Mutations in a minibinder designed against an Actinomycetes regulatory protein

The starting design was a 70-residue minibinder with no confidently predicted position on its target, a regulatory protein from Actinomycetes (or possibly one domain of it). All structures and effects on binding described here were computed, not measured.

Starting design: DYVDELFDLLELVDESMKHDIITYVFRDKKGREYNVHLDPAEGDPESDYAREIGKNEKPISLKELLELVQ

Target: MRLLIDVSQVSFTVSREAEPKNDQNGVQRMDRNTKEPLFAVQLVAVDEGGAEVINVTVAGAVPPKVAKGQPVSPAELQAIPWAQNGRNGTAYRAKSITPVSTGTASGKSSGAAAS

Backbone model:
């Protein structure tokens, strides 16, 4: 089951830039449907209750162009609960991860790149 | 589910996680070892695969691995 996360009250900052999502043999995993490569981006999520570090998977022909310390917005952020061999956890996936207020394609609505 | 069957048939030797990819090392009764890679963020068992350690072979599906070790 994939659970869409309401991020309206959550801020995200990149704590580790996008890396190819590789298995232990160095083989990059691909999205099964689109065949696009997968990338992992580490974010710090902050809300009224505190902060949490999450790893978010994004598919795309190129890695999300985000930098450490950059505020970002994950589009359609999903939580994917898993249970395996008596263990459980939550994986995260987003459709895209884009800078907030800094002037990527979505931010150009202000009429200029930030700074 | 194929991973539960693998746990029933094979000995777990090691377990690790990197970038939310779960990797198990399983050993069969003949001493062959396999890397089994799961990606919970995919949520699709057909995206999971295995590779025998020490062999330079293409990955196989978890279903194929189950057939080999039964």
């Amino acid at each position: 089951m994939r659970l869409l996360i309401d991020v309206s009250q959550v801020s995200f900052t990149v704590s580790r830039e996008a890396e190819p999502k590789n298995d232990q043999n160095g083989v990059q995993r691909m999205d099964r449907n689109t065949k696009e490569p997968l990338f992992a981006v580490q974010l710090v999520a902050v809300d009224e209750g505190g902060a949490e570090v999450i790893n978010v998977t994004v598919a795309g022909a190129v890695p999300p162009k985000v930098a450490k310390g950059q505020p970002v917005s994950p589009a359609e952020l999903q939580a994917i609960p898993w249970a395996q061999n008596g263990r459980n956890g939550t994986a995260y996936r987003a459709k895209s991860i884009t800078p907030v207020s800094t002037g990527t394609a979505s931010g150009k609505s202000s009429g200029a790149a930030a700074s | 589910d194929y991973v539960d069957e693998l746990f029933d048939l094979l000995e777990l030797v090691d377990e690790s996680m990197k970038h939310d990819i779960i990797t198990y090392v399983f050993r069969d009764k003949k001493g062959r070892e396999y890397n089994v890679h799961l990606d919970p963020a995919e949520g699709d068992p057909e995206s999971d695969y295995a590779r025998e350690i020490g062999k330079n072979e293409k990955p196989i599906s978890l279903k194929e691995l189950l057939e080999l070790v039964q």

The first step, Ile22Leu + Tyr24Lys, gave a predicted loss of binding relative to the starting design. Both mutations lay in the binder's second strand, where one moved a side-chain branch and the other replaced an aromatic ring with a flexible positive charge. Neither design docked convincingly, so no contact explained the loss.

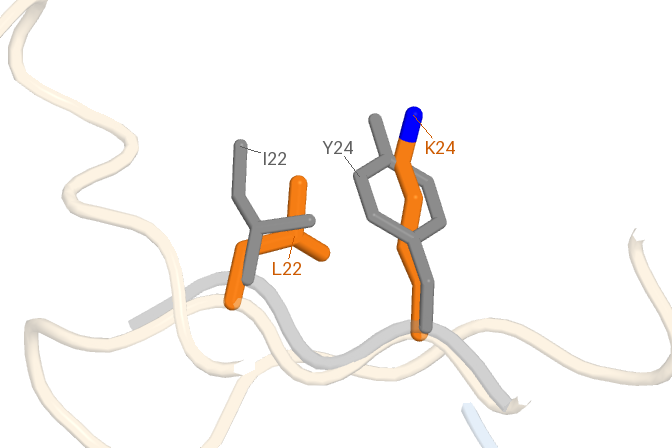
Ile22Leu + Tyr24Lys, with the old binder laid onto the new pose and no target residue near enough to draw; close-ups show old side chains in gray, new ones in orange and target residues in blue. Each close-up shows one of several predicted models, with close polar atoms joined by dashes; the text goes by what most predictions agree on, which may be fewer bonds.

For Glu15Leu + Glu42Ile + Ser47Thr, the predicted outcome was lower affinity. Acidic side chains in the first strand and a loop became hydrophobic, and a loop serine gained a methyl group. The binder's placement remained uncertain, and the starting design was kept.

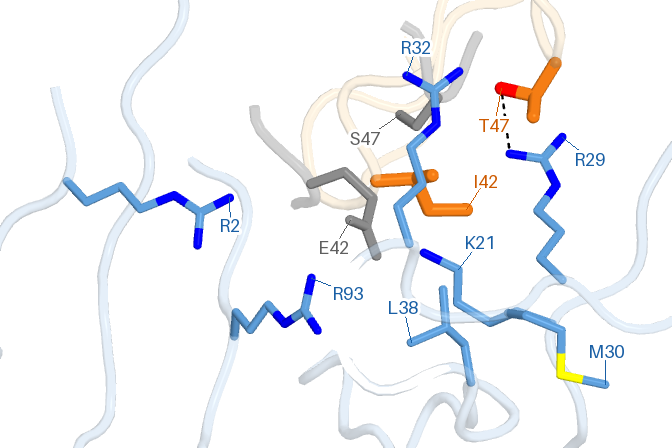
Glu42Ile and Ser47Thr, with target residues including Lys21, Arg29, Arg32 and Arg93.

Val3Pro + Tyr24Asn was expected to make the binder stick less tightly. Proline can disturb a helix, here the binder's first, and asparagine suits a strand less well than tyrosine. Either might have mattered, but there was no reliable interface to inspect.

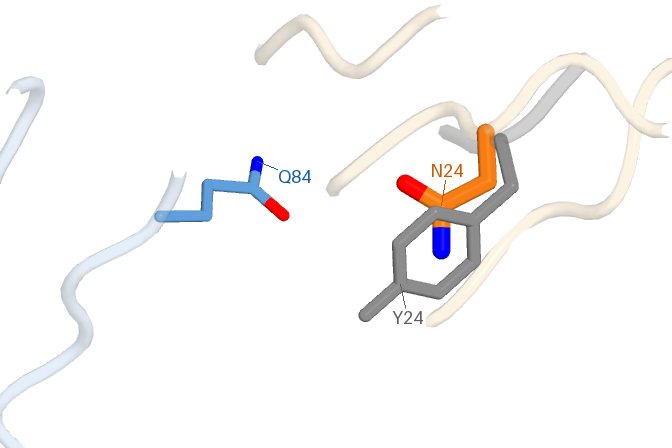
Tyr24Asn and target Gln84, with the old binder laid onto the new pose.

Next came Asp20His + Glu42Tyr, which worsened predicted binding. Two acidic loop residues gave way to aromatic rings, and the binder still found no settled position.

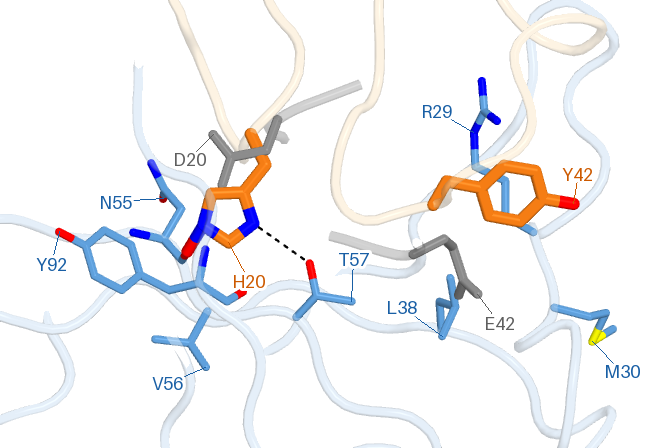
Asp20His + Glu42Tyr, with target residues including Arg29, Asn55, Thr57 and Tyr92.

The computed result of Asp8Lys + Glu46Asp was about even with the best design so far. Reversing a charge in the first helix and shortening an acidic loop side chain left the docking unresolved, and neither mutation was kept.

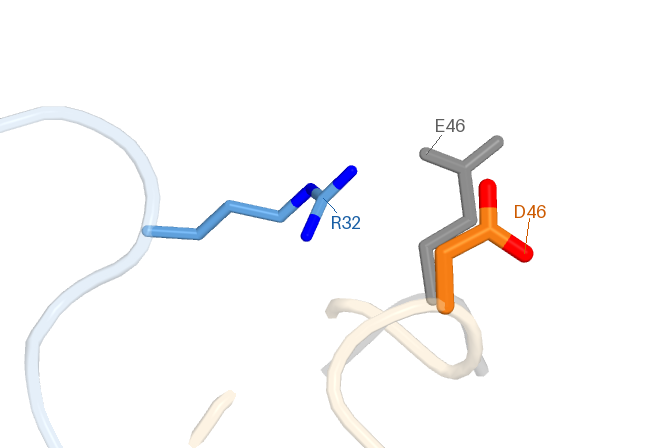
Glu46Asp with target Arg32.

For Phe7Met + Ser47Ala, the prediction was essentially unchanged affinity. A ring in the first helix became a flexible hydrophobic chain and a loop lost a hydroxyl group, again without a dependable pose. The starting design stayed in place.

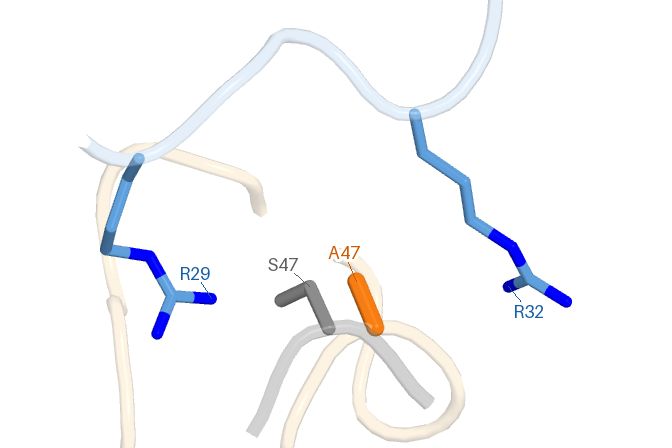
Ser47Ala with target Arg29 and Arg32.

His19Asp + Tyr24Ser was predicted to loosen the binder's hold. It added a negative charge to a loop and stripped the ring from position 24, with no trustworthy contacts before or after. All three replacements of Tyr24 had accompanied losses, which suggested a preference for tyrosine, although none was tested alone.

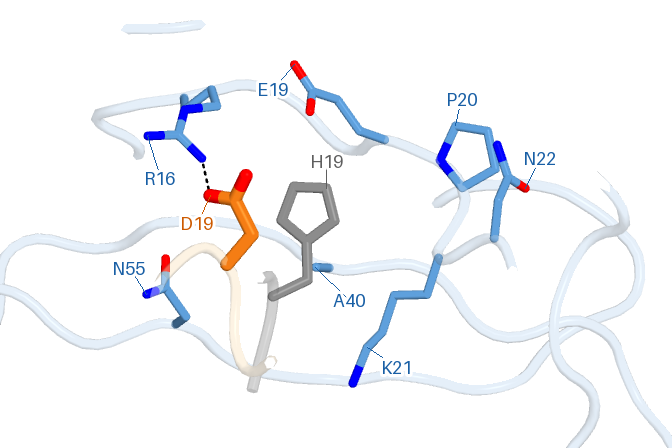
His19Asp, with target residues including Arg16, Glu19, Lys21 and Ala40.

The following step, Pro40Met, improved predicted binding. The binder now docked confidently, with the new loop methionine resting against target Trp82, a strand residue. Methionine is longer and more pliable than proline and can mold itself to an aromatic face, so it plausibly supplied a hydrophobic anchor, though freeing the loop backbone may also have helped. This became the best design so far.

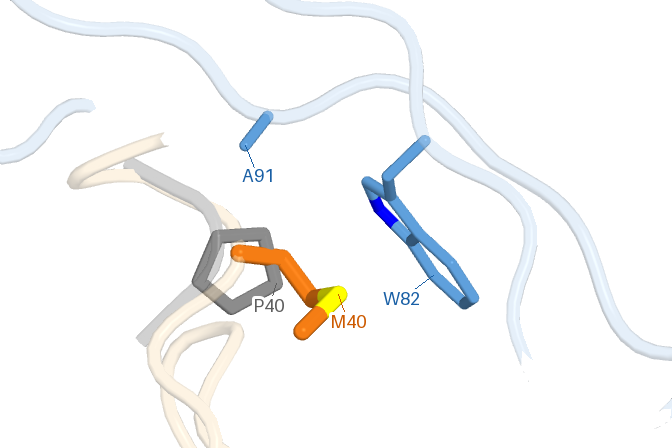
Pro40Met with target Trp82 and Ala91.

Against that design, Asp20Leu produced a large predicted loss. The binder's loop residue Asp20 had lain against target Ala91, and with leucine the complex no longer had a reliable pose. A hydrophobic neighbor was apparently not reason enough for a hydrophobic side chain. The site may have needed aspartate's small size, its charge or its ability to support a turn.

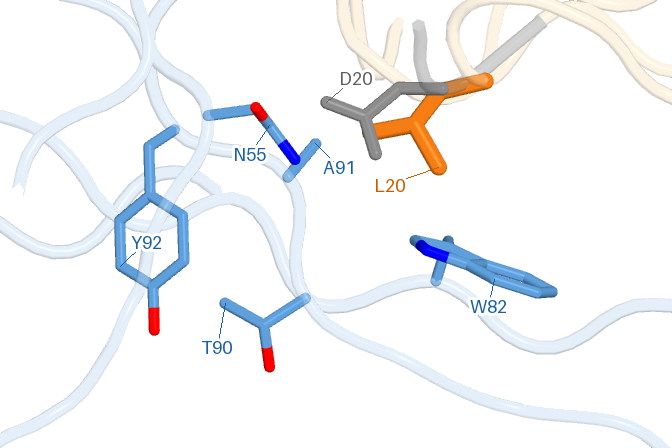
Asp20Leu, with target residues including Trp82, Thr90, Ala91 and Tyr92.

For His37Met + Gly43Asp + Ile53Val, the predicted outcome was much higher affinity. In the binder's third strand, His37 had touched target Gln24, whereas methionine lay against both Asp23 and Gln24 of that target loop. In a binder loop, Gly43 had only grazed target Arg2, whereas aspartate hydrogen-bonded to the backbone of target Met1 and packed against target Met1 and Ile80. Loop position 53 made no lasting contact with either side chain.

Elsewhere, binder Asn35, Tyr49 and Arg51 gained packing against target Gln24, Asp23 and Val27, respectively, while binder Ser47 lost a backbone hydrogen bond to target Arg29. A broader grip on this target loop and the new hydrogen bond probably contributed, but no single mutation could be credited. All three were carried forward.

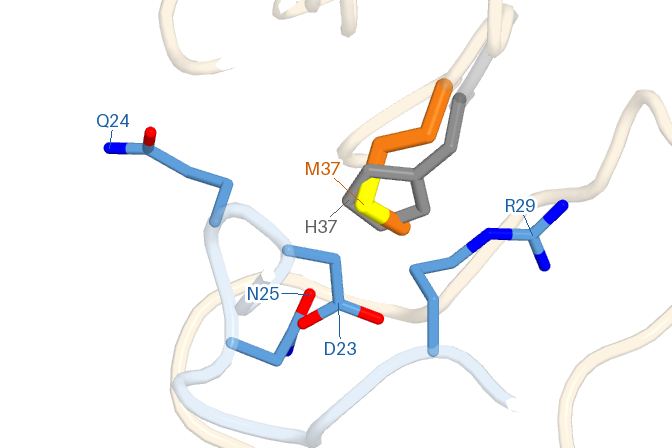
His37Met with target Asp23, Gln24, Asn25 and Arg29.

Val3Gln + His19Glu was expected to make the binder stick far less tightly. In the first helix, Val3 had scarcely reached target Gln84, and glutamine formed a hydrogen bond to it. Binder His19, however, had hydrogen-bonded to target Glu19 and nestled against target Lys21 and Ala40, and glutamate traded all of this for a salt bridge to target Arg16. Binder Ile21 also lost its packing on target Asp23, and binder Glu42 came close to the like-charged target Asp31, although binder Glu46 gained packing and a salt bridge with target Arg32.

The new polar contacts evidently did not compensate. An acid at binder position 19 may be a poor neighbor for target Glu19, in keeping with the earlier loss involving aspartate, though neither substitution was isolated.

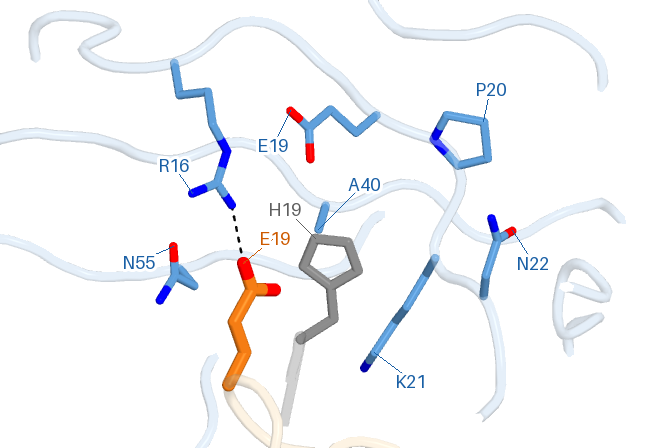
His19Glu, with target residues including Arg16, Glu19, Lys21 and Ala40.

Then came Leu12Phe + Glu33Lys, which improved predicted binding. The first enlarged a hydrophobic side chain in the first strand, and the second reversed a charge in the third. Neither position touched the target consistently before or after, so contacts did not explain the gain. Both mutations were retained.

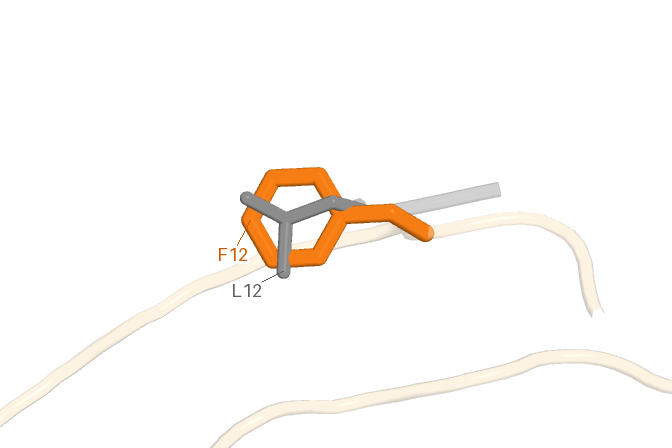
Leu12Phe, with no target residue near enough to draw.

The computed result of Leu9Ala + Asp48Tyr was a gain over the best design so far. Neither the shortened side chain in the first helix nor the new loop ring made persistent target contact, and nor had their predecessors. Binder Glu42, however, acquired a salt bridge to target Arg29. The effect may therefore have been indirect, perhaps through a shift in the binder's loop. Both mutations were carried forward.

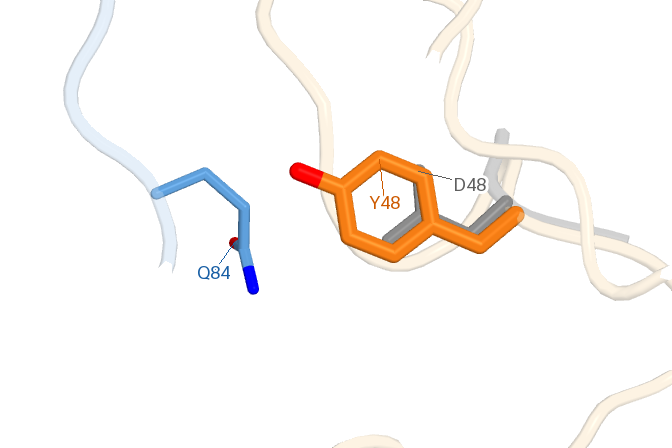
Asp48Tyr with target Gln84.

For Arg51Leu + Glu52Arg, the prediction was much lower affinity. In the binder's fourth strand, Arg51 had formed a salt bridge to target Asp23 while lying along target Asn25 and Val27. Leucine, shorter and uncharged, kept only the Asn25 contact. Binder Glu52 had made a backbone hydrogen bond to target Asn25, which the new arginine only brushed. Binder Lys55 lost its own backbone hydrogen bond to that residue, while binder His19 gained one to target Lys21. A weakened hold on the target loop was the likely cause.

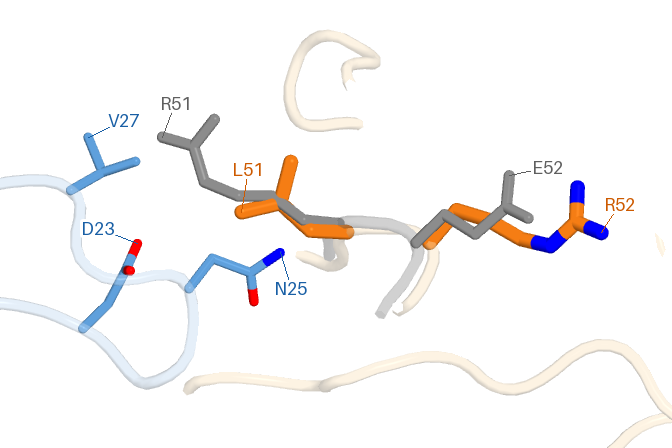
Arg51Leu + Glu52Arg with target Asp23, Asn25 and Val27.

Met17Phe + Asp20Lys was predicted to loosen binding greatly. Binder Met17, in the first strand, had rested on target Trp82 and binder Asp20 on target Ala91, but the variant could not be placed with confidence. A rigid ring may have fitted the tryptophan less well than methionine. Since leucine at position 20 had disrupted docking by itself, however, losing the aspartate might have been enough.

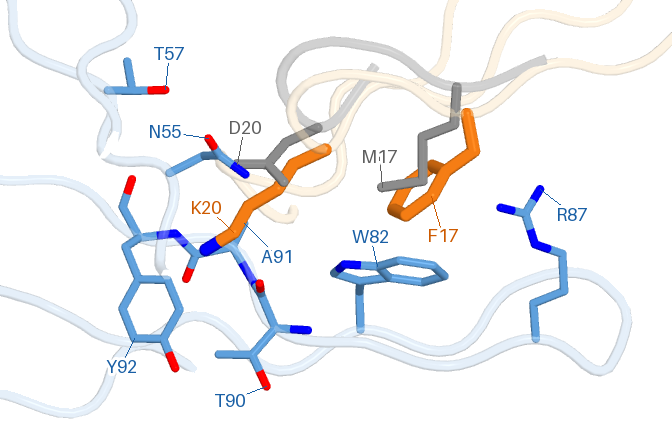
Met17Phe + Asp20Lys laid onto the earlier design's pose, with target residues including Trp82, Arg87 and Ala91.

Another step, Arg51Tyr + Val53Tyr, worsened predicted binding. Like leucine, tyrosine at binder position 51 kept contact with target Asn25 but gave up target Val27 and the salt bridge to target Asp23. Binder Tyr53 lost valine's glancing contact with target Asn25. Binder Asn35, Glu42 and Glu52 also lost their respective links to target Gln24, Arg29 and Asn25. New packing of binder Phe7 and Met37 on target Asn85 and Asn25, and a hydrogen bond from binder His19 to the backbone of target Asn22, did not offset this. Both replacements of Arg51 thus pointed to the value of its reach and charge, though each had a companion mutation.

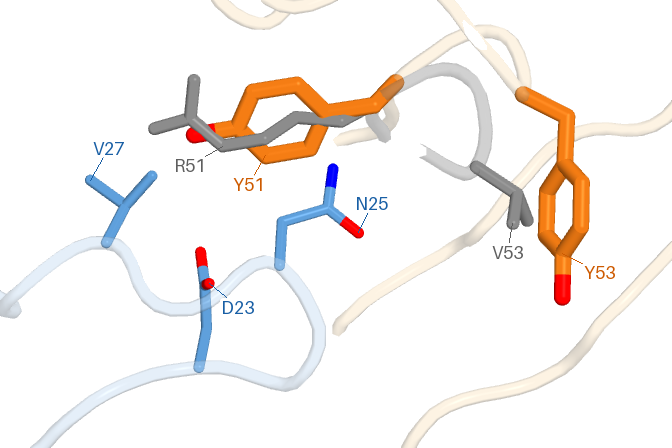
Arg51Tyr + Val53Tyr with target Asp23, Asn25 and Val27.

The best design overall carried Leu9Ala + Leu12Phe + Glu33Lys + His37Met + Pro40Met + Gly43Asp + Asp48Tyr + Ile53Val. It had a confidently modelled interface and far better predicted binding than the starting design.

Final design: DYVDELFDALEFVDESMKHDIITYVFRDKKGRKYNVMLDMAEDDPESYYAREVGKNEKPISLKELLELVQ

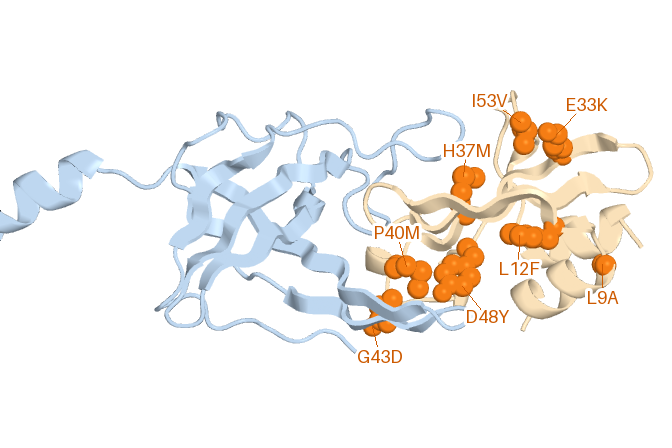
The whole final complex, with the target in pale blue, the binder in pale orange and side chains that differ from the start as orange spheres.

Overall, the predictions favored a binder that held two parts of the target. On the target's strands, Trp82 was covered by hydrophobic side chains from binder Met17, Ile22 and Met40, with Met40 the only gain traced to a single mutation. Nearby, binder Tyr24 hydrogen-bonded to target Gln84, and the small binder Asp20 sat against target Ala91. Along the target loop from Glu19 to Arg29, the favored arrangement combined hydrogen bonding from binder His19, Asn35 and Tyr49, packing from binder Ile21 and Met37, and a long, positive Arg51 paired with target Asp23. Binder Glu52 and Lys55 added backbone hydrogen bonds to target Asn25.

Acidic binder residues met the target's basic ones, with Glu15 at target Arg87, Asp39 at target Lys21 and Arg29, and Glu42 at target Arg29 and Arg93, while binder Asp43 engaged the backbone of target Met1. The predictions argued most directly against a bulkier replacement for binder Asp20. On the weaker evidence of combined mutations, they also disfavored an acid at binder position 19, an uncharged residue at 51, and removal of Tyr24 or Glu42.